# Tuning a nanobody against a DUF1653 protein

The target is a DUF1653 domain-containing protein from unclassified Ounavirinae.

Target sequence: MVQFSSKLPKYLCYKPRQGLYEVLSWCNIKVESTDEWVRGLVYRSNETGEVYSRPLTAFTENFEVFYS

Starting nanobody, numbered sequentially rather than by an antibody scheme: QVQLQESGGGLVQAGGSLRLSCAASGNILYIYLMGWYRQAPGKERELVASIISDGSTAYADSVKGRFTISRDNAKNTVYLQMNSLKPEDTAVYYCAALVPYYDSSSGRYVTKGLYWGQGTQVTVSS

Predicted structure:
């Protein structure tokens, strides 16, 4: 699993497809199965412009993280 | 800072070939990713091909088997060999580079930025 600092990342690279993403913000995501809020990232594809979110704990080692 | 200089675009008949080049210059110690995106009028930009620092590559499905990305580390230059060109390949092709450093004091990659070339037009006539 990728470890995150308290500083917001700037970019992510999903290595298998070499997808680049710009990180937009932190977010809170409600996990329906546990009724808990977990911290995540909001990020945008550099290719399509589509915006995604994902819990911090769901980033595998397939992601490389870049800070400013 | 960092500049990307693209070359090799132009007009070519369907079935032909072109070779694009992108040279990175400036204060560069390390380039993590170099690659090519394209955008045709009225379409979304798409990743065409890229290569990361471990040498692995990625390609859009529409170009696999026809396009080859390669890198000359001594020149900080990436190439895109485009074979069997089709009218659907007509677009402006942009070079991109992600230039980070590893900051040993923080234990993290710190990025100078994501840099883009000016774009080079590729036109494939039928």
């Amino acid at each position: 699993m990728v470890q995150f600092s308290s500083k917001l990342p700037k970019y992510l690279c999903y290595k298998p497809r070499q997808g680049l993403y710009e990180v937009l913000s932190w977010c809170n995501i409600k996990v329906e199965s546990t009724d808990e809020w977990v911290r995540g990232l909001v990020y945008r594809s550099n290719e399509t412009g589509e915006v995604y979110s994902r819990p911090l704990t769901a980033f595998t080692e397939n992601f490389e993280v870049f800070y400013s | 800072q960092v500049q990307l200089q693209e070359s090799g675009g132009g007009l070519v008949q369907a079935g032909g070939s072109l070779r694009l080049s992108c040279a990175a210059s400036g204060n560069i110690l390390y380039i993590y990713l170099m690659g090519w995106y394209r955008q045709a009028p009225g379409k979304e930009r798409e990743l065409v091909a890229s290569i990361i620092s471990d040498g692995s590559t990625a390609y859009a499905d529409s170009v696999k088997g026809r396009f080859t990305i390669s890198r000359d580390n001594a020149k900080n230059t990436v190439y895109l060999q485009m074979n069997s060109l089709k009218p659907e390949d007509t677009a402006v092709y942009y070079c991109a580079a992600l230039v980070p450093y590893y900051d040993s004091s923080s234990g993290r990659y710190v990025t100078k930025g994501l840099y883009w070339g000016q774009g080079t037009q590729v036109t494939v006539s039928s």

All structures and effects on binding here are computed by a model, not measured.

## CDR2 and CDR3 around the target's Gln18, Tyr11 and Phe66

What happens when the nanobody takes I52T, Y109I and L114V together? Predicted affinity falls sharply. In the starting binder, Ile52 rests on the target's Lys15 and Gln18, Tyr109 on its Phe66, and Leu114 on its Tyr11 and Leu20. Each replacement is smaller, so lost packing is plausible, but the model cannot place this variant reliably.

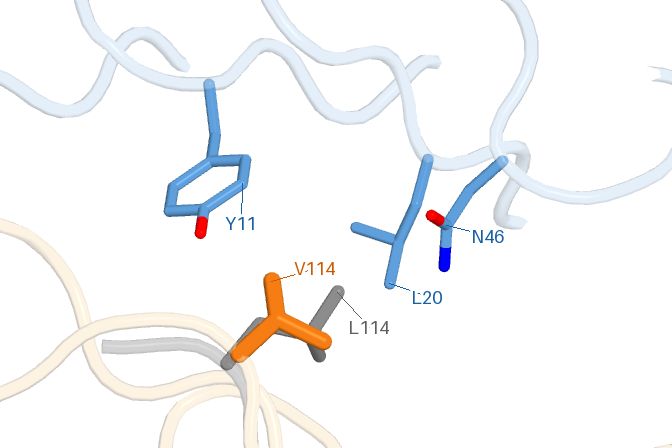
L114V overlaid on the earlier pose, with the old side chain gray, the new one orange, and target Tyr11, Leu20 and Asn46 blue. Dashes in these pictures mark polar contacts in a single prediction; a bond that most other predictions lack is treated as absent in the text.

How do two new aromatic rings, L98F and R108Y, fare? They bring a large fall in predicted affinity. The binder's original Leu98 lies against target Tyr11 and Phe66, and its Arg108 against target Ser5 and Tyr67. With no dependable structure for the variant, the contacts do not explain the loss.

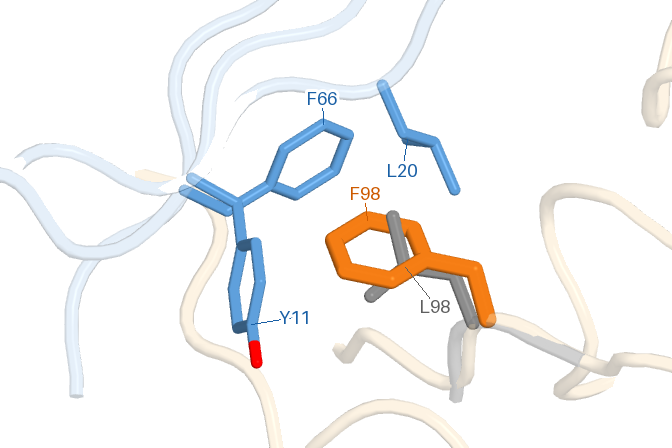
L98F beside target Tyr11, Leu20 and Phe66.

Does V110M alone make a difference? Predicted affinity stays about level, so the starting nanobody remains the best design so far. The binder's Val110 only grazes target Tyr67 and Ser68, while the longer methionine settles against both. Elsewhere, binder Glu44 comes near target Glu50, and their like charges may offset that packing.

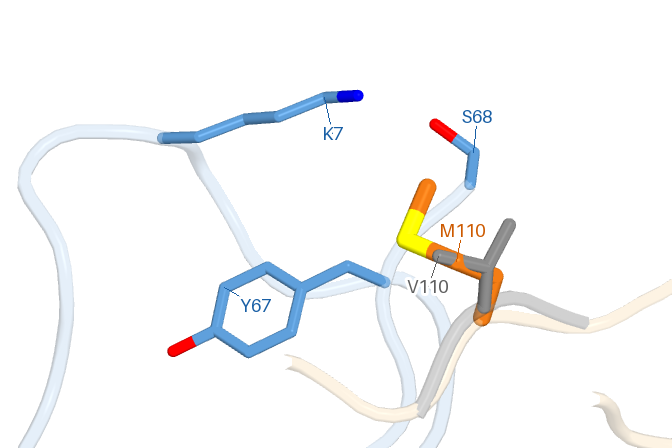
V110M with target Lys7, Tyr67 and Ser68.

What about A58L with L114R? Predicted affinity falls steeply, and no trustworthy pose emerges. The binder's small Ala58 fits against target Arg17 and Gln18, where leucine may lack room. Arginine at binder position 114 puts a charge where leucine met the target's largely nonpolar Tyr11 and Leu20. Either could be responsible.

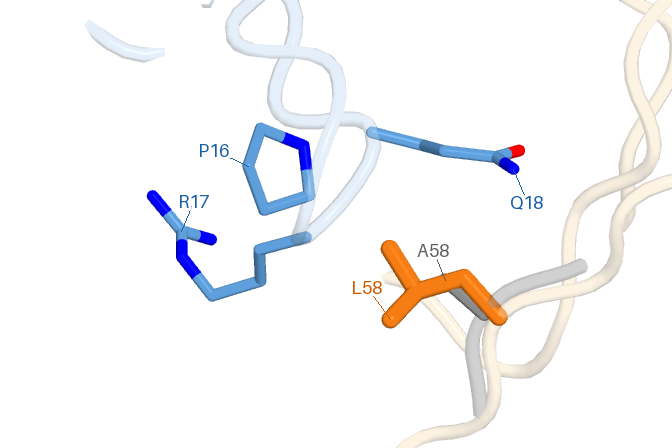
A58L overlaid on the earlier pose, near target Pro16, Arg17 and Gln18.

Where do L33N, I52P and S56M lead? Predicted affinity falls far, leaving the new contacts uncertain. Binder Leu33 had covered target Leu20, a poor partner for polar asparagine. Proline may distort the binder backbone beside target Gln18, and methionine lacks the hydroxyl with which binder Ser56 hydrogen-bonded to that glutamine.

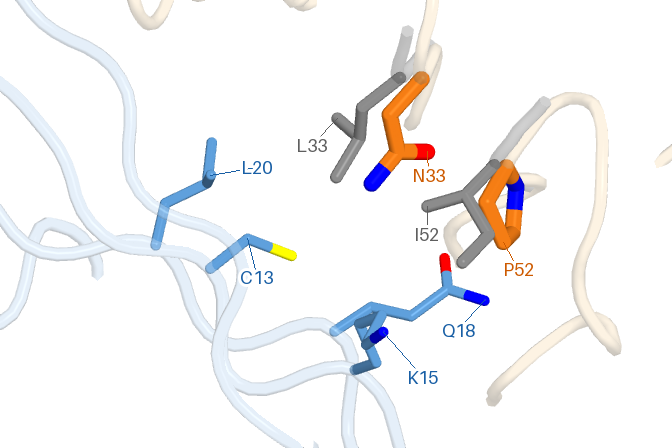
L33N and I52P overlaid on the earlier pose, with target Cys13, Lys15, Gln18 and Leu20.

What if L98F comes with P100V and T111V? Predicted affinity rises, and this becomes the best design so far. The binder's Phe98 keeps leucine's contacts with target Tyr11 and Phe66 and also reaches target Leu20. Its Val100 meets target Phe66, as proline did. Its Val111, like threonine, touches target Lys10, Tyr11 and Phe66 and forms a backbone hydrogen bond with target Tyr67.

Elsewhere, binder Leu33 gains target Gln18, binder Arg108 leaves target Ser5, and binder Leu114 leaves target Tyr11 and Leu20. More hydrophobic side chains probably suit this aromatic patch, though no single mutation can take the credit.

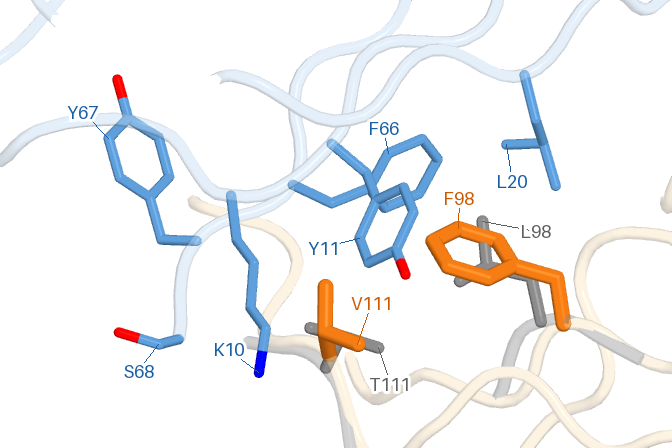
T111V and L98F among target Lys10, Tyr11, Leu20, Phe66, Tyr67 and Ser68.

How does this design respond to A58T and F98Y? Its predicted affinity falls sharply, with no reliable pose. Threonine adds bulk where binder Ala58 met target Arg17 and Gln18. Tyrosine adds a hydroxyl where binder Phe98 met target Tyr11, Leu20 and Phe66. Either addition might disturb a close fit.

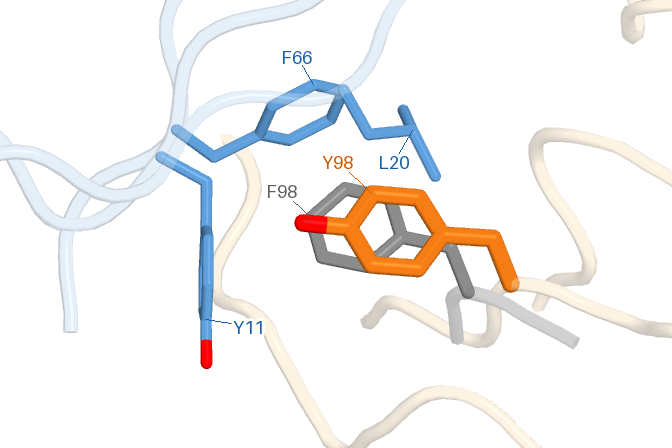
F98Y facing target Tyr11, Leu20 and Phe66.

And the combination of L33D, I51M and I52V? The fall in predicted affinity is large, and the variant's placement is unclear. Aspartate puts a charge where binder Leu33 touched target Gln18 and Leu20, which may be costly to bury. The other mutations could shift the binder's backbone hydrogen bond from position 51 to target Gln18, or loosen the packing beside it.

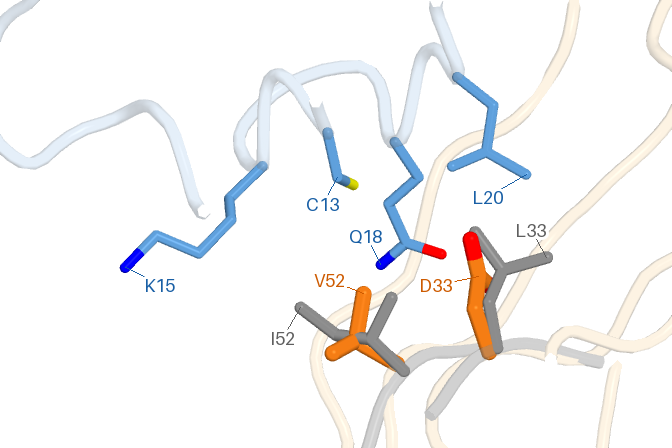
L33D and I52V overlaid on the earlier pose, beside target Cys13, Lys15, Gln18 and Leu20.

## The loops along the target's Glu64 to Tyr67 strand

What does R108Y do by itself? Predicted affinity rises, and the mutation is carried forward. Binder Arg108 was touching only target Tyr67, whereas tyrosine also reaches target Ser5. The gain could come from that packing or from removing a positive charge. This design contains both L98F and R108Y, the pair that fared badly earlier, which suggests that their effect depends on binder positions 100 and 111.

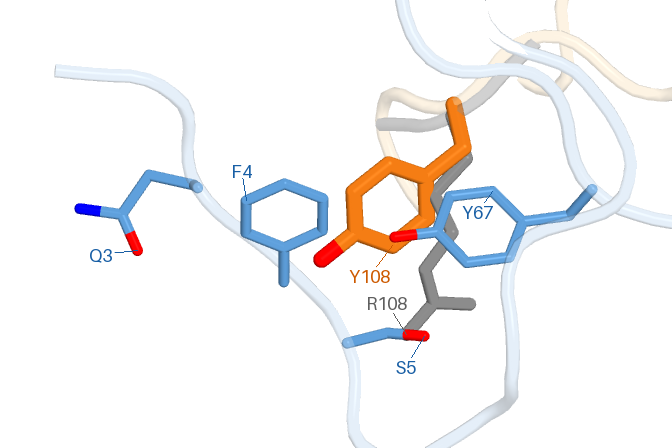
R108Y with target Gln3, Phe4, Ser5 and Tyr67.

What follows from Y32G and S56D? Predicted affinity falls a long way, and the model finds no convincing arrangement. Glycine removes the ring that binder Tyr32 laid across target Cys13, Glu64 and Phe66, probably leaving a gap. Aspartate also adds a charge where the binder backbone bonds to target Gln18, so the cause stays open.

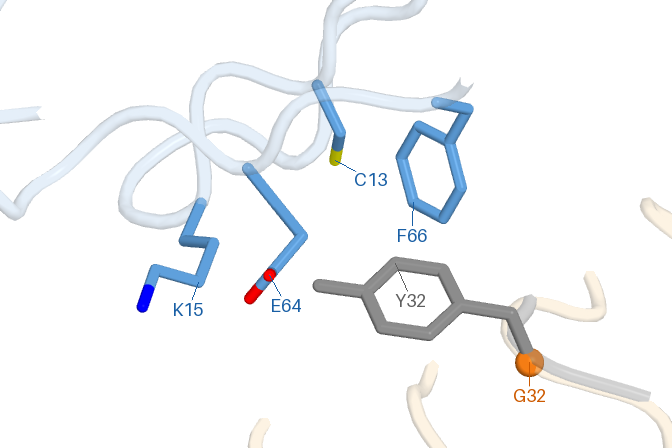
Y32G overlaid on the earlier pose, with target Cys13, Lys15, Glu64 and Phe66.

How do I52S, Y108S and V111R play out? Together they make predicted affinity fall steeply. No pose is dependable, but the serines offer less surface than binder Ile52 gave target Lys15 and Gln18, or binder Tyr108 gave target Ser5 and Tyr67. Arginine in place of binder Val111 could also repel target Lys10.

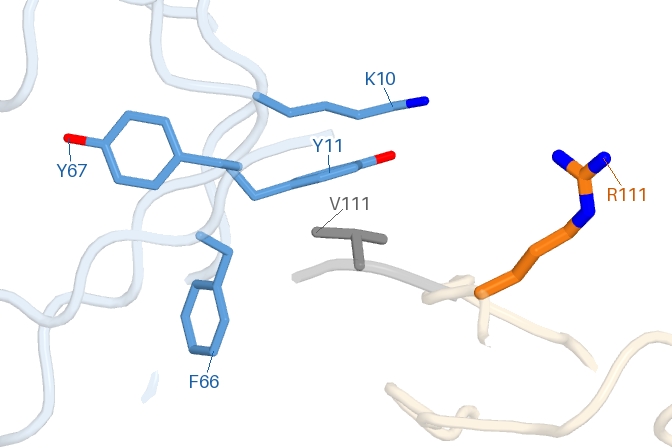
V111R overlaid on the earlier pose, near target Lys10, Tyr11, Phe66 and Tyr67.

What comes of pairing S50I with Y109T? Predicted affinity falls heavily, with the new geometry unresolved. Isoleucine cannot reproduce the side-chain hydrogen bond from binder Ser50 to target Gln18. Threonine may also be too short to cover target Glu64 and Phe66 as binder Tyr109 did.

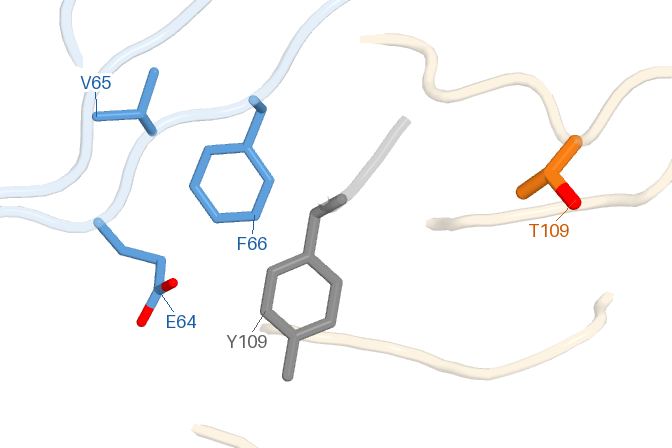
Y109T overlaid on the earlier pose, along target Glu64, Val65 and Phe66.

Suppose those positions take S50T and Y109L, along with F98L? Predicted affinity is about unchanged, and the variant is set aside. Binder Thr50 keeps the hydrogen bond to target Gln18. Binder Leu109 preserves the packing against target Glu64 and Phe66 and the backbone bond to Tyr67, while binder Leu98 gives up target Leu20. In this combination, neither binder ring appears essential.

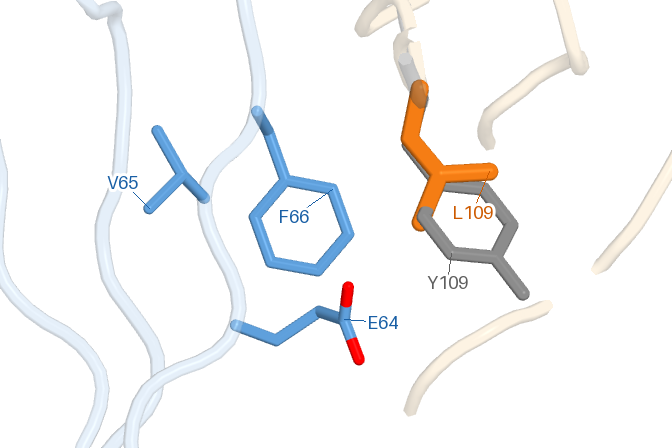
Y109L along target Glu64, Val65 and Phe66.

## CDR1 and CDR3, from the target's Leu20 to its Ser68

Do L33F and T57S change the picture? Predicted affinity holds roughly steady, and neither is kept. In the best design so far, binder Leu33 touches target Gln18, and phenylalanine adds target Leu20 without evident benefit. Binder residue 57 only brushes target Gln18, whether threonine or serine.

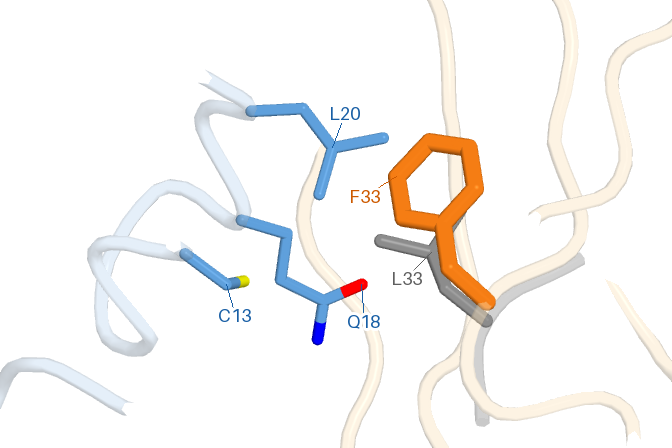
L33F near target Cys13, Gln18 and Leu20.

What is the effect of L33V, F98H and V110S? Predicted affinity falls greatly, and the variant cannot be positioned with confidence. Histidine is more polar than binder Phe98 and may suit target Tyr11, Leu20 and Phe66 poorly. The other mutations shrink side chains that touched target Gln18 and Ser68, and could contribute too.

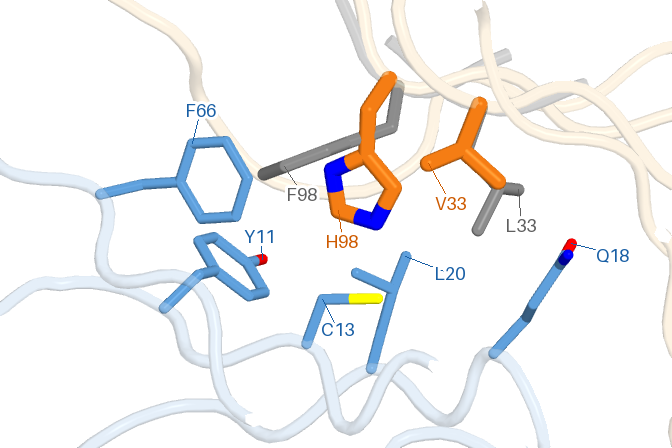
F98H and L33V overlaid on the earlier pose, with target Tyr11, Cys13, Gln18, Leu20 and Phe66.

How does V110M fare alongside K112D? Predicted affinity rises, and both join the best design so far. Binder Met110 lies against target Tyr67 and Ser68, where valine reached only Ser68. Binder residue 112 has no consistent target contact before or after. V110M alone made little difference in the starting nanobody, so the charge reversal or the intervening mutations may matter.

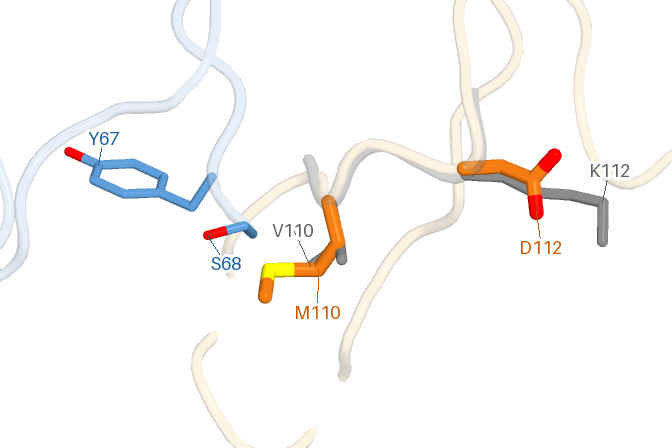
V110M and K112D with target Tyr67 and Ser68.

What does F98Y do without a partner mutation? Predicted affinity falls sharply, and this time one added hydroxyl is the only difference. Binder Phe98 sits against target Tyr11, Leu20 and Phe66, where that group may clash or be buried without a hydrogen-bond partner. There is no reliable pose to distinguish these explanations.

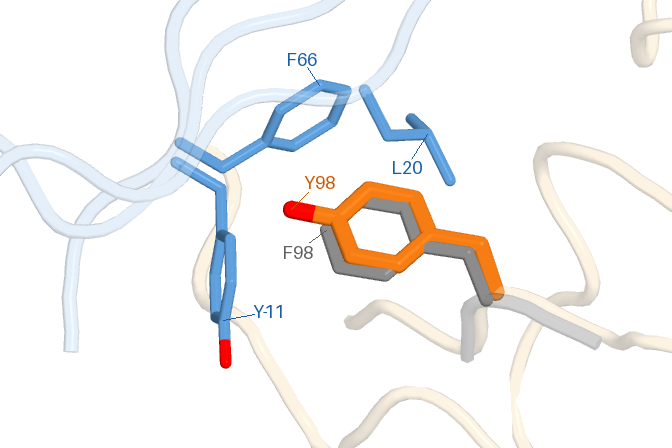
F98Y beside target Tyr11, Leu20 and Phe66.

And Y108S on its own? Predicted affinity hardly moves, and tyrosine stays. Binder Ser108 keeps contact with target Tyr67 but loses target Ser5. The earlier gain from R108Y may therefore owe more to removing arginine than to adding a ring.

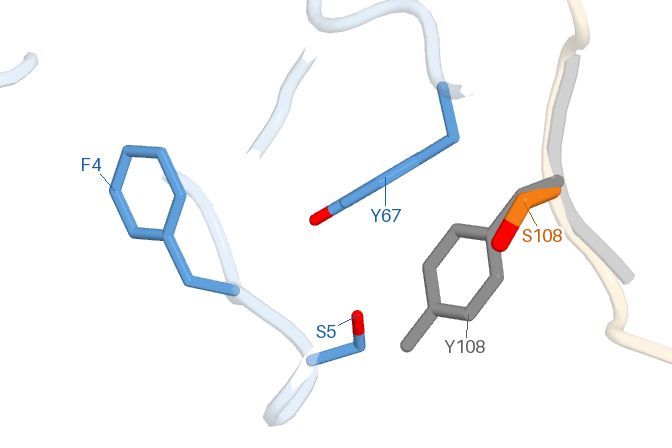
Y108S near target Phe4, Ser5 and Tyr67.

What happens with the bulky V111W? Predicted affinity is much the same, so valine is retained. Binder Trp111 still touches target Lys10 and Tyr11 and keeps the backbone bond to target Tyr67, but loses target Phe66. Binder Leu33 and Tyr37 also part from target Gln18 and Glu47, respectively. The preserved backbone pairing may explain this tolerance.

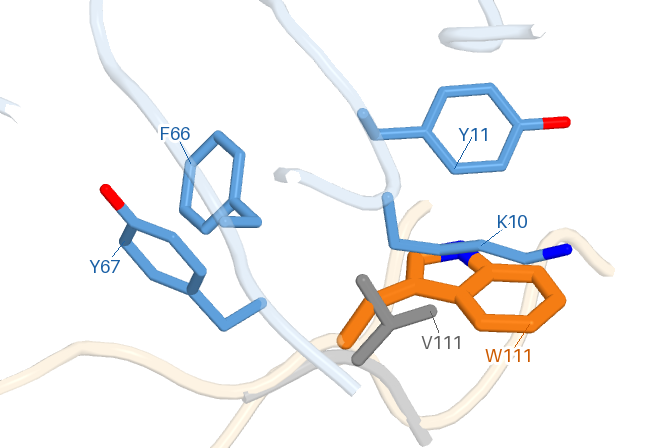
V111W among target Lys10, Tyr11, Phe66 and Tyr67.

## The interface as a whole

The best design overall carries L98F, P100V, R108Y, V110M, T111V and K112D. Its predicted affinity is far above that of the starting nanobody, although confidence in the modelled interface is only moderate.

Final sequence: QVQLQESGGGLVQAGGSLRLSCAASGNILYIYLMGWYRQAPGKERELVASIISDGSTAYADSVKGRFTISRDNAKNTVYLQMNSLKPEDTAVYYCAAFVVYYDSSSGYYMVDGLYWGQGTQVTVSS

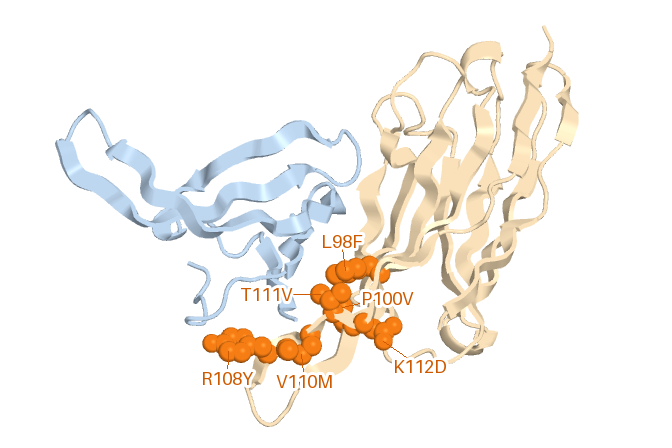
The final complex, with the target pale blue, the binder pale orange and the side chains that differ from the start as orange spheres.

The predictions favor hydrophobic cover for the target's Tyr11, Leu20 and Phe66, supplied by binder Phe98, Val100 and Val111 with help from Tyr32 and Leu33. Binder position 98 accepts phenylalanine or, in some combinations, leucine, but tyrosine there is the clearest thing to avoid.

Binder positions 109 and 111 pair with the backbone of target Tyr67, and variants with leucine at 109 or tryptophan at 111 preserve that pairing. Nearby, an uncharged residue seems preferable at 108, and methionine fits at 110.

Around target Gln18, the predictions favor keeping a small hydroxyl side chain at binder position 50, along with the binder's Ile51, Ile52, Ser56 and Ala58. The binder framework's Tyr37, Arg45 and Leu47 meet the target's Asn46 and Glu47 loop, but their preferences are untested. Variants that shrink binder Tyr32 or Ile52, make position 33 polar, or put arginine at 111 or 114 all lose much predicted affinity. Those mutations always came with others, so each is a reason for caution rather than an established cause.